The target is a DUF4224 domain-containing protein from Nitrosomonas.

Target sequence: MSIFLTKEELFEMTERQIPSKQIEWLINRGYKYDVTAGGKVLVLRDYVKMRFGMPVDDKQFNKTEPDFSSL

Starting nanobody, numbered sequentially along the chain: QVQLQESGGGLVQTGGSLRLSCKASGRWSSIKIAAWSRQAPGKQREFVASILFVLDETYYSGSVKGRFTVSRDNAKETVYLQMNDLKPEDSAVYYCAASIGDPRAPDVGEYDYWGRGTQVTVSS

Predicted starting complex, target first:
Amino acid sequence: MSIFLTKEELFEMTERQIPSKQIEWLINRGYKYDVTAGGKVLVLRDYVKMRFGMPVDDKQFNKTEPDFSSL
Amino acid sequence: QVQLQESGGGLVQTGGSLRLSCKASGRWSSIKIAAWSRQAPGKQREFVASILFVLDETYYSGSVKGRFTVSRDNAKETVYLQMNDLKPEDSAVYYCAASIGDPRAPDVGEYDYWGRGTQVTVSS
């Protein structure tokens, strides 16, 4: 399972399909995100869980934030 | 807007099971998170279970974990709480709650919409 939101999960969260509109939504709400060279919007799954008040797996969170440059 | 209507409460013996339903009307596709809370007479309302629609993930209070299961059915626009191995201390009015946006405040215990509640009574 990816540590990032899927395209479907991004749409569920933002109600937007277009990456630039998704980024606008994220900026307006102060979300951390990244964008690949190909324009794919990256948002960490555990980060979203934290923002909605869901518990995160401490062991998974303690493994370190993935390095976006390795993806 | 979203309207929530709980059903399925009732009287049940210790060790028994009930399934609560929370029918949502309005903007189901916009719901991001739903939850169940309960309140016994003279006590504060307490968290029971939640389901984050965005990630399809669930969370439970320690007192119900392993006995209760929250789920949803998109076609029926309904959230469920399956309650097994019921105990007298589970007796309460159970409330369904939901939010259609991300919380702008960090307190995610604040839901935008609440149902009227359904009584669950567990006899010894």
């Amino acid at each position: 399972m990816s540590i990032f939101l899927t395209k479907e999960e991004l749409f569920e969260m933002t109600e937007r399909q277009i990456p630039s509109k998704q980024i606008e939504w994220l900026i307006n709400r102060g979300y951390k995100y990244d964008v690949t060279a190909g324009g794919k919007v990256l948002v960490l799954r555990d980060y979203v869980k934290m923002r909605f008040g869901m518990p995160v797996d401490d062991k998974q969170f303690n493994k370190t934030e993935p390095d976006f440059s390795s993806l | 807007q979203v309207q929530l209507q709980e059903s399925g409460g009732g009287l049940v013996q210790t060790g028994g099971s009930l399934r609560l339903s929370c029918k949502a009307s309005g903007r189901w596709s916009s719901i991001k998170i739903a939850a169940w809370s309960r309140q016994a007479p003279g006590k504060q309302r307490e968290f029971v279970a939640s389901i984050l629609f965005v990630l399809d993930e669930t969370y439970y209070s320690g007192s119900v974990k392993g006995r209760f299961t929250v789920s949803r059915d998109n076609a029926k626009e309904t959230v469920y709480l399956q309650m097994n191995d019921l105990k007298p201390e589970d007796s309460a009015v159970y409330y369904c709650a939901a939010s259609i946006g991300d919380p702008r405040a960090p307190d995610v215990g604040e839901y935008d919409y609440w149902g009227r509640g359904t009584q669950v009574t567990v006899s010894s």

All structures and outcomes here come from computation, so "helpful" and "harmful" describe predictions rather than measured affinities.

## Mutant 1

Tyr59 to Lys, in the binder's CDR2, is predicted to be harmless, with no real gain. Lysine lies against target Met54 and Pro55 as tyrosine did, probably using its hydrocarbon stem, and adds a hydrogen bond to the target's Gly53 backbone. Elsewhere, binder Lys32 gains a hydrogen bond to the target's Met13 backbone and binder Arg72 pairs with target Glu12, while binder Asp102 loses its salt bridge to target Arg29. The starting design remains the current lead.

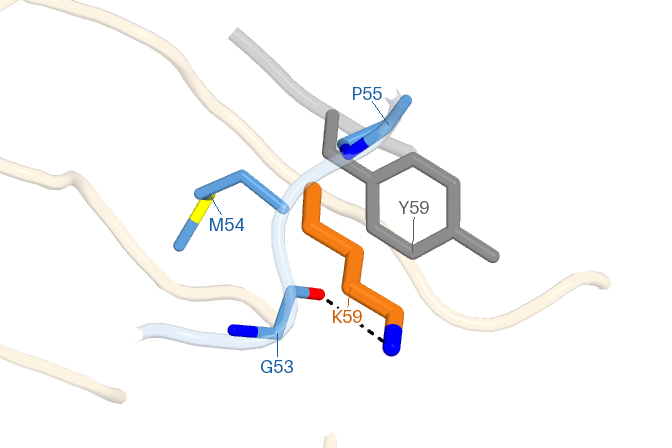
Tyr59 to Lys near target Gly53, Met54 and Pro55, with the old side chain gray, the new one orange and the target's residues blue. Here and below, any dashes link polar atoms that lie close in one sampled model; the text goes by what most predictions agree on, which may be fewer bonds.

## Mutant 2

Ser30 to Asn in CDR1, with Val54 to Glu in CDR2, is predicted to impair binding. In the current lead, Ser30 hydrogen-bonds to target Glu15 and Val54 rests on target Met13. The mutant has no reliable placement on the target. A carboxylate near target Glu9 and Glu12 may be repelled, though either replacement could be responsible.

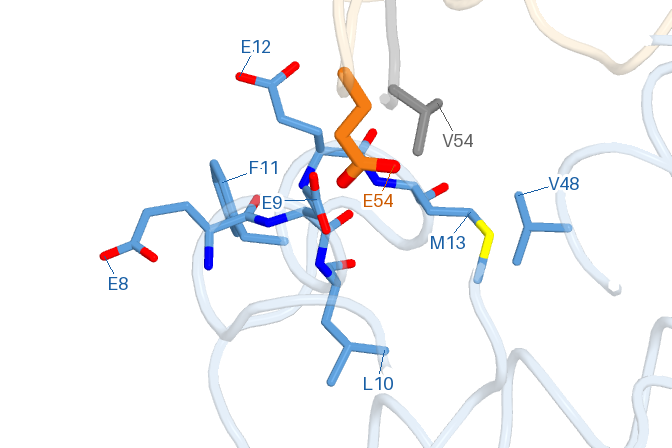
Val54 to Glu, overlaid on the current lead's pose, near target Glu9, Glu12 and Met13.

## Mutant 3

Val54 to Arg and Glu57 to Tyr together are predicted to be very harmful. These CDR2 replacements put a long, charged side chain where valine meets target Met13 and remove the acid that pairs with target Lys49. No trustworthy complex emerges, so their separate effects are unknown.

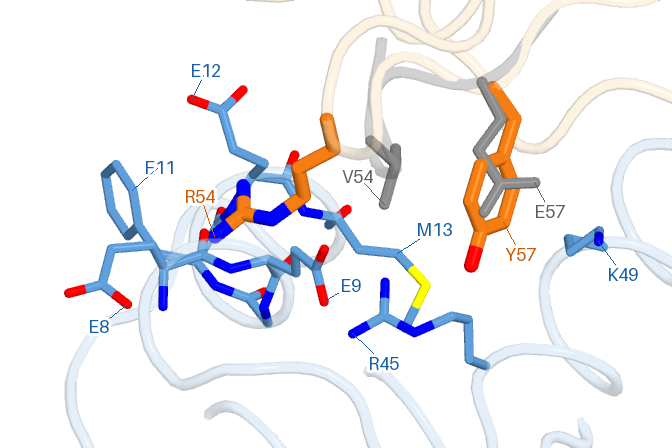
Val54 to Arg and Glu57 to Tyr, overlaid on the current lead's pose, near target Glu9, Met13, Arg45 and Lys49.

## Mutant 4

Combining Val54 to Arg with Leu55 to Gln is predicted to impair binding. Binder Leu55 normally sits against target Glu9, Arg45 and Lys49, whose hydrocarbon stems can offer a nonpolar surface despite their charged tips. Making both binder residues polar may weaken this packing, but the mutant's position is too uncertain to tell.

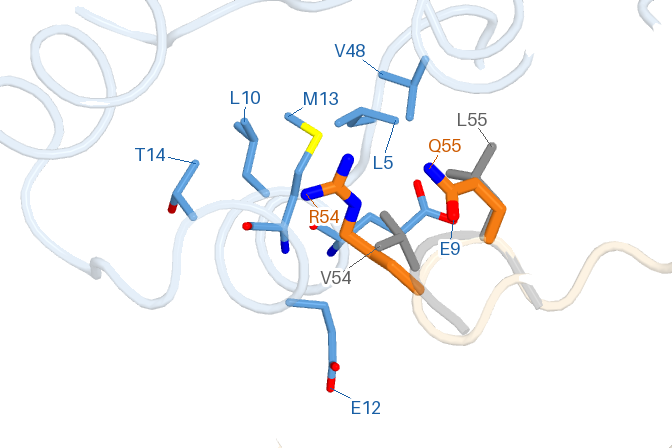
Val54 to Arg and Leu55 to Gln, overlaid on the current lead's pose, near target Leu5, Glu9, Met13 and Val48.

## Mutant 5

Leu55 to Phe with Tyr59 to Phe is predicted to be harmful. The first puts a rigid ring where leucine fits among target Glu9, Arg45 and Lys49. The second only removes a hydroxyl from the ring touching target Met54 and Pro55. Poor fit at binder position 55 is plausible, although the pair yields no dependable pose and neither replacement is tested alone.

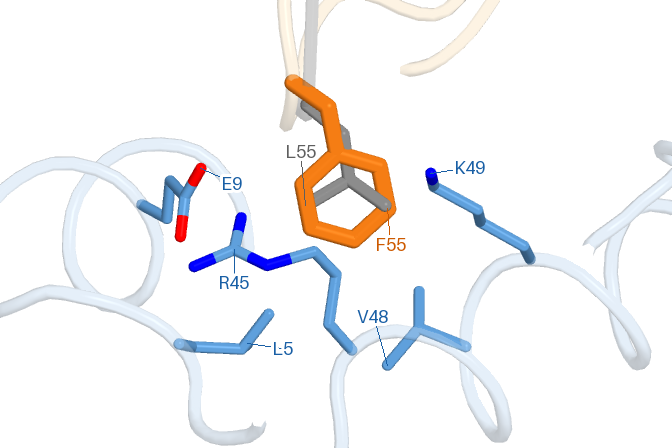
Leu55 to Phe among target Leu5, Glu9, Arg45, Val48 and Lys49.

## Mutant 6

On its own, Lys32 to Phe in CDR1 is predicted to impair binding. The lysine forms a salt bridge with target Glu15, hydrogen-bonds to the target's Glu12 backbone and leans on target Phe52. Phenylalanine can offer only packing, and the modelled complex becomes unreliable. This suggests that the site needs the charged amine as well as the nonpolar stem.

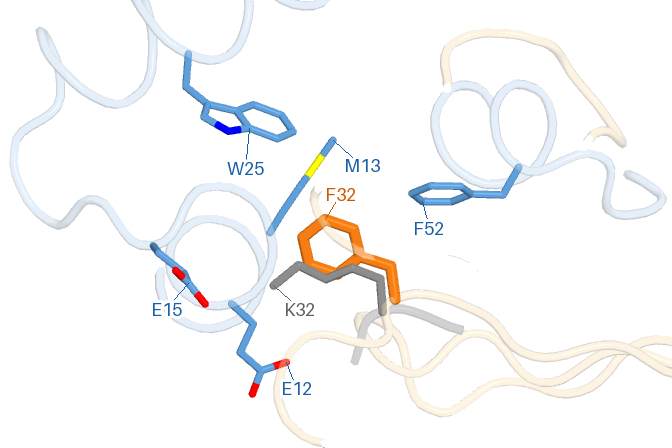
Lys32 to Phe near target Glu12, Met13, Glu15, Trp25 and Phe52.

## Mutant 7

Lys32 to Ile, paired with Ser50 to Asp in CDR2, is predicted to impair binding severely. Isoleucine cannot make lysine's polar contacts with target Glu12 and Glu15, while aspartate brings a charge to a position that only grazes target Met54. Both could contribute, and the mutant finds no convincing placement.

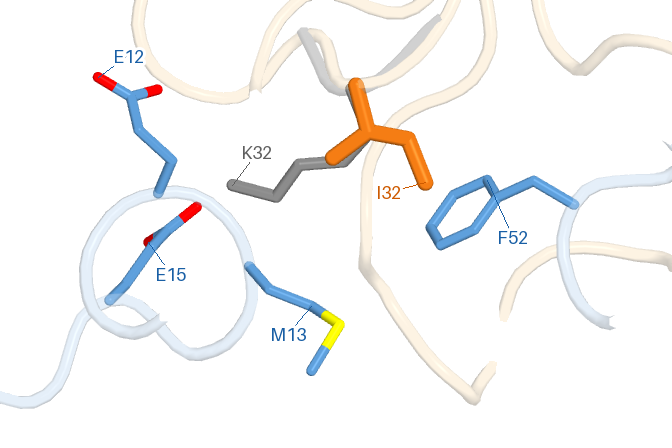
Lys32 to Ile, overlaid on the current lead's pose, near target Glu12, Met13, Glu15 and Phe52.

## Mutant 8

The pair Val54 to Leu and Glu57 to Tyr is predicted to be harmful. Leucine keeps the contact point with target Met13 nonpolar but enlarges it, and tyrosine cannot form the salt bridge to target Lys49. With the new contacts uncertain, this mutant cannot distinguish crowding from lost charge.

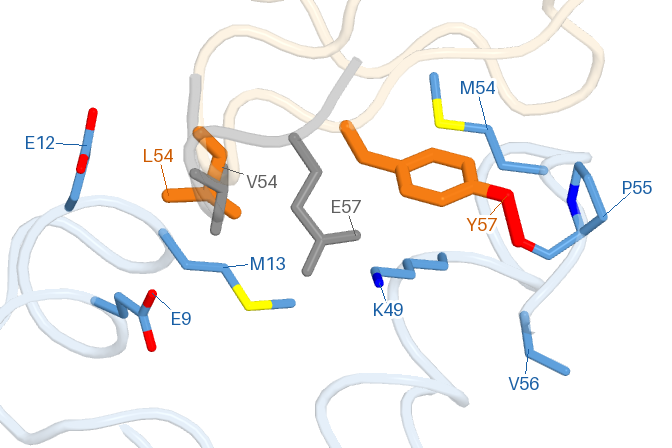
Val54 to Leu and Glu57 to Tyr near target Glu9, Met13, Lys49 and Met54.

## Mutant 9

Val54 to Leu alone is also predicted to impair binding. One extra carbon and a shifted branch point are enough to leave the complex poorly defined. Every replacement tried here is larger than valine, so limited room beside target Met13 could account for them all, whatever their charge.

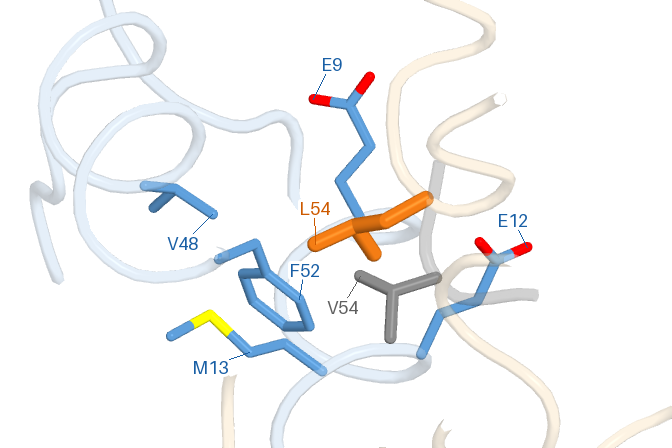
Val54 to Leu near target Glu9, Glu12, Met13, Val48 and Phe52.

## Mutant 10

A large predicted loss of binding follows Leu52 to Tyr with Val54 to Tyr. In the current lead, these CDR2 residues cover a hydrophobic surface, Leu52 on target Phe52 and Met54, and Val54 on target Met13. The mutant has no credible pose, perhaps because the bulky rings hold the loop away from that surface.

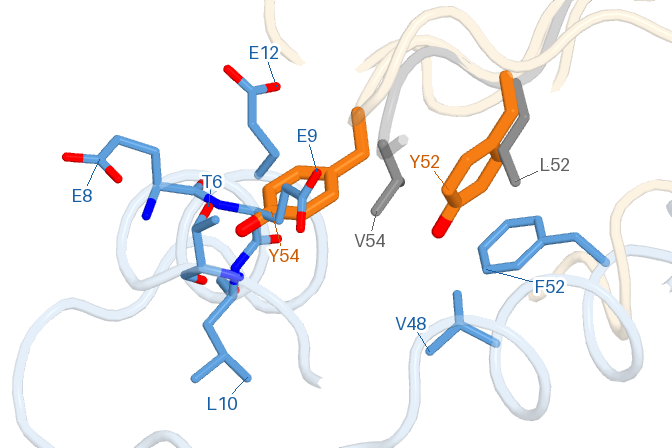
Leu52 to Tyr and Val54 to Tyr, overlaid on the current lead's pose, near target Glu9, Glu12, Val48 and Phe52.

## Mutant 11

Lys32 to Leu, together with Asp102 to Ala in CDR3, is predicted to be harmful. Both original residues touch target Phe52 while making polar contacts around it, Lys32 with target Glu12 and Glu15, and Asp102 with target Arg29 and Tyr31. Nonpolar side chains cannot supply those polar links, which may explain why the binder's placement becomes uncertain.

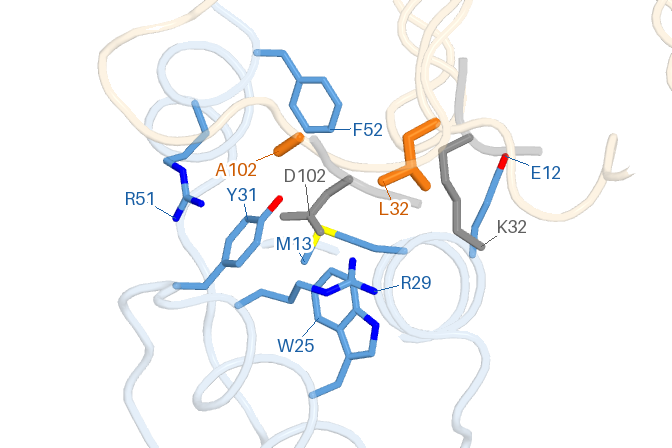
Lys32 to Leu and Asp102 to Ala near target Glu12, Arg29, Tyr31 and Phe52.

## Mutant 12

Pro103 to Val and Val108 to Ile, both in CDR3, are predicted to be harmless, leaving binding about the same. Proline's packing against target Phe52 gives way to light contact with target Arg51, Phe52 and Gly53. Val108 only brushes target Gly53, and isoleucine has no lasting contact. These interactions seem dispensable, but the current lead stays.

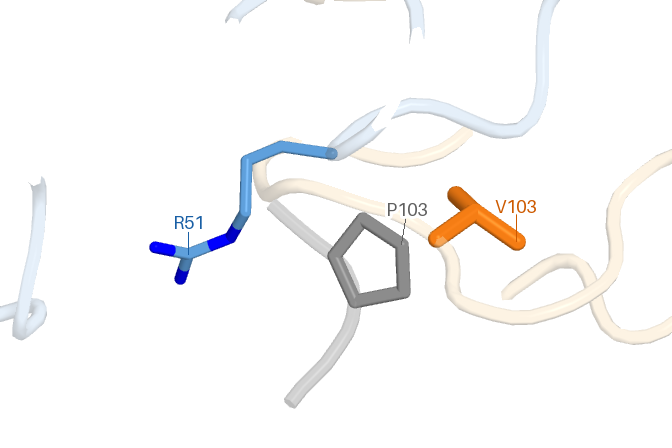
Pro103 to Val beside target Arg51, with the old binder overlaid on the new pose.

## Mutant 13

Pro106 to Gly in CDR3 is predicted to improve binding. Neither residue touches the target consistently, so the effect is probably indirect: glycine allows backbone angles that proline forbids and may let the loop settle better. Binder Val54 now reaches target Glu9, binder Lys32 hydrogen-bonds to the target's Met13 backbone, and framework Arg72 pairs with target Glu12. The Lys32 and Arg72 contacts also appear in mutant 1 without benefit, so they do not fully explain the gain. This mutant becomes the current lead.

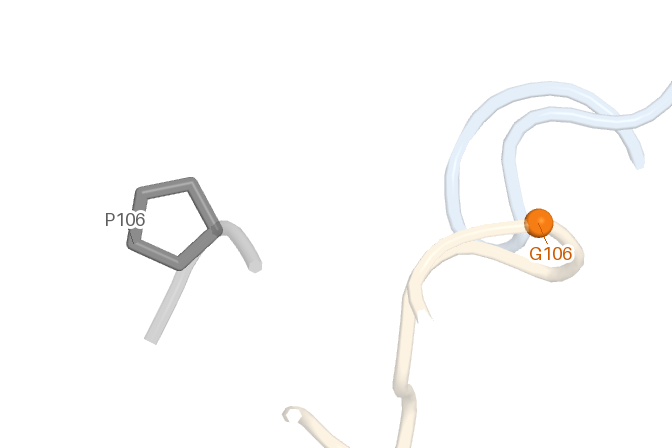
Pro106 to Gly, with the old binder overlaid on the new pose and no target residue close enough to draw.

## Mutant 14

With Gly106 in place, Pro103 to Tyr is predicted to be very harmful. Proline rests on target Phe52, whereas the tyrosine mutant cannot be placed with confidence. Since valine is tolerated here in mutant 12, the ring's bulk is a likelier cause than the loss of proline itself.

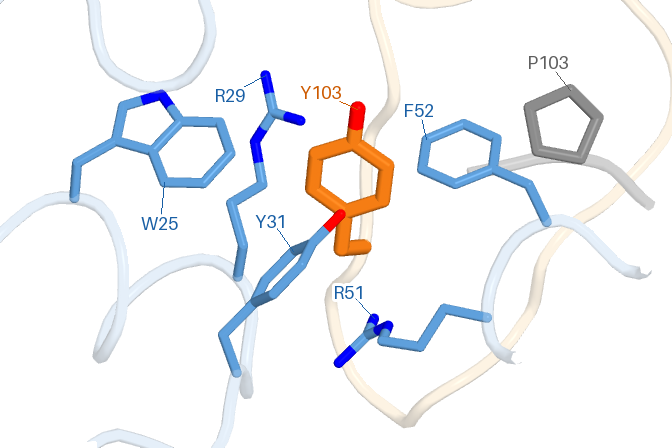
Pro103 to Tyr, overlaid on the current lead's pose, near target Trp25, Arg29, Tyr31, Arg51 and Phe52.

## Mutant 15

Thr58 to Tyr in CDR2, with Asp102 to Ser, is predicted to impair binding. Threonine's faint contact with target Met54 disappears, and tyrosine finds no stable partner. In the current lead, Asp102 forms its salt bridge with target Arg51. Serine gives that up, hydrogen-bonds to target Tyr31 and stays against target Phe52. The lost charge pair may matter, but so may the tyrosine.

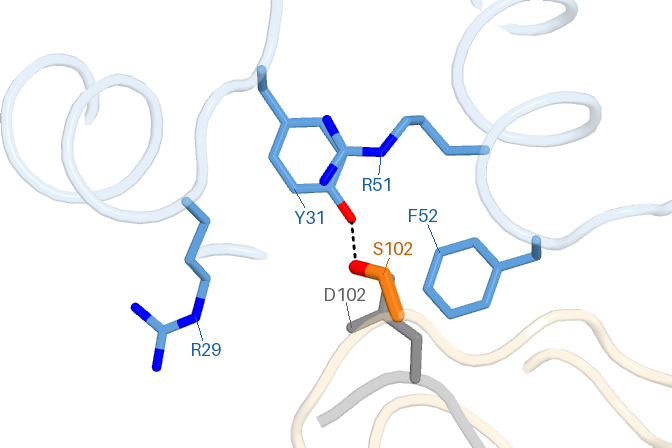
Asp102 to Ser near target Arg29, Tyr31, Arg51 and Phe52.

## Mutant 16

Binding is predicted to be strongly impaired by Ser30 to Leu with Ala105 to Asp. Leucine lacks the hydroxyl that bonds to target Glu15. Ala105, in CDR3, lies on target Met54 and makes a main-chain hydrogen bond with the backbone of target Phe52, a close approach that probably suits aspartate poorly. No reliable structure shows which replacement matters more.

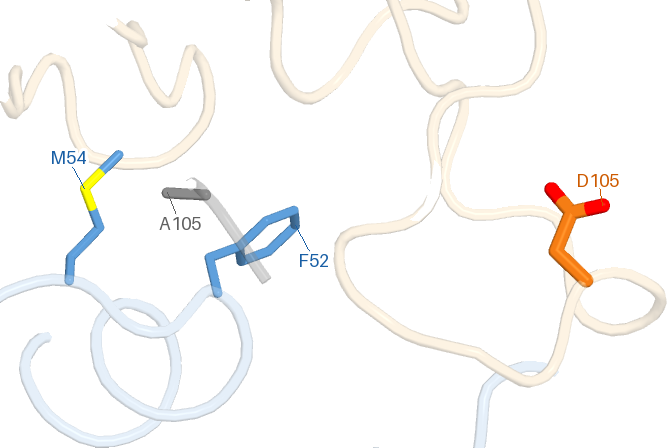
Ala105 to Asp, overlaid on the current lead's pose, beside target Phe52 and Met54.

## Mutant 17

Lys32 to Met plus Leu52 to Tyr is predicted to be highly harmful. Methionine resembles lysine's stem but lacks the amine that bonds to the backbone of target Glu12 and Met13. Tyrosine may again crowd target Phe52 and Met54. The binding mode is unresolved, so both explanations remain inferences.

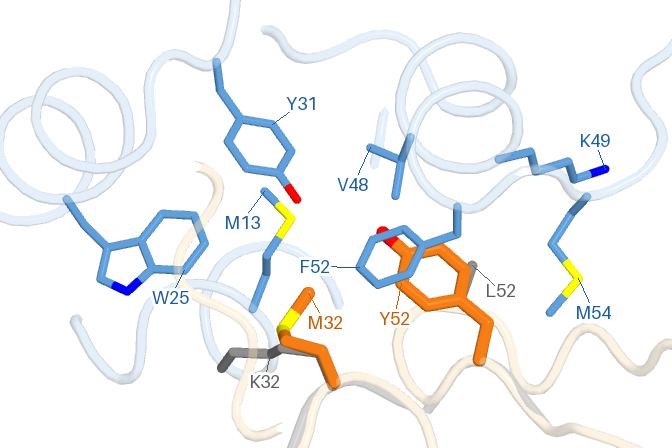
Lys32 to Met and Leu52 to Tyr, overlaid on the current lead's pose, near target Met13, Trp25, Phe52 and Met54.

## Mutant 18

Tyr59 to Leu with Asp102 to Ser is predicted to be helpful. Leucine preserves the nonpolar contact with target Met54 and Pro55, and binder Glu57 now also touches target Met54. Serine again trades the salt bridge with target Arg51 for a hydrogen bond to target Tyr31. Its presence in the weaker mutant 15 hints that leucine supplies the benefit, though neither is isolated. Both carry forward into the current lead.

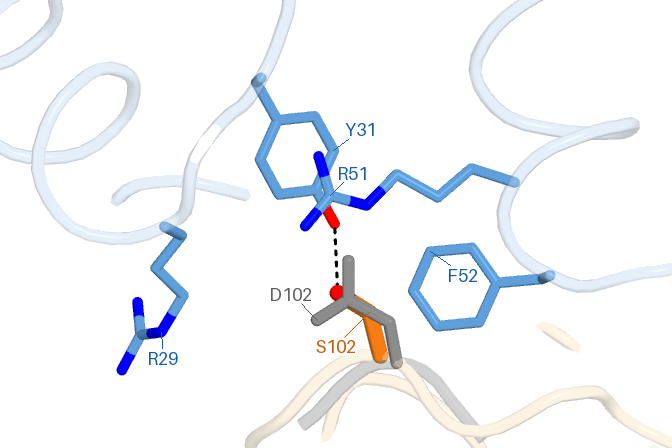
Asp102 to Ser beside target Arg29, Tyr31, Arg51 and Phe52.

## Mutant 19

Glu57 to Ser, with Ser102 back to Asp, is predicted to improve binding. Ser57 keeps contact with target Met54 but gives up target Lys49, so that salt bridge appears unnecessary. Aspartate pairs with target Arg29 and Arg51, hydrogen-bonds to target Tyr31, and sits against target Tyr31 and Phe52. An acid suits this basic patch, although the gain cannot be assigned to it alone. Both replacements are kept.

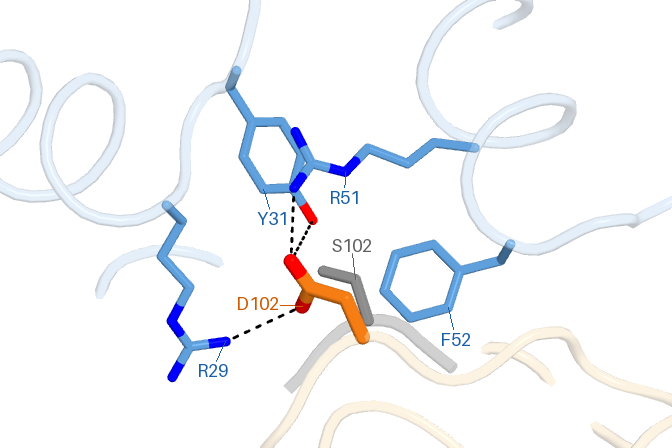
Ser102 to Asp among target Arg29, Tyr31, Arg51 and Phe52.

## The resulting design

Mutant 19 is the best design overall, with a confidently modelled interface and much better predicted binding than the start. It carries Glu57 to Ser, Tyr59 to Leu and Pro106 to Gly.

Final sequence: QVQLQESGGGLVQTGGSLRLSCKASGRWSSIKIAAWSRQAPGKQREFVASILFVLDSTLYSGSVKGRFTVSRDNAKETVYLQMNDLKPEDSAVYYCAASIGDPRAGDVGEYDYWGRGTQVTVSS

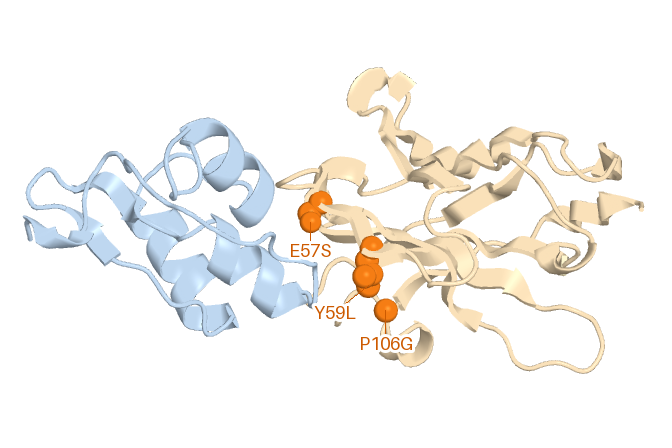
The final complex, with the target pale blue, the binder pale orange and side chains that differ from the start as orange spheres.

## What this target wants

The predictions favor compact, mostly nonpolar side chains over the target's hydrophobic surface. Binder Ile33, Leu52 and Ala105 cover target Phe52, Met54 or both, with Ala105 also bonding backbone to backbone, and binder Ser57 and Leu59 extend the contact along target Met54 and Pro55. Binder Val54 fits beside target Glu9, and binder Leu55 against target Arg45, Val48 and Lys49.

Around this core, they favor complementary polar groups. Binder Ser29, Ser30, Lys32 and Arg72 serve the acidic region at target Glu12 and Glu15. Binder Asp102 matches target Arg29, Tyr31 and Arg51, though serine is workable there, and the backbone of binder Ile100 also bonds to target Arg29. Glycine is preferred to proline at binder position 106, without any steady contact.

The clearest things to avoid are losing the amine of Lys32, enlarging Val54 and placing a large ring at binder position 103. Tyrosine at binder position 52, replacements of Ser30 or Leu55, and aspartate at 50 or 105 also look unfavorable, but that evidence comes only from paired replacements.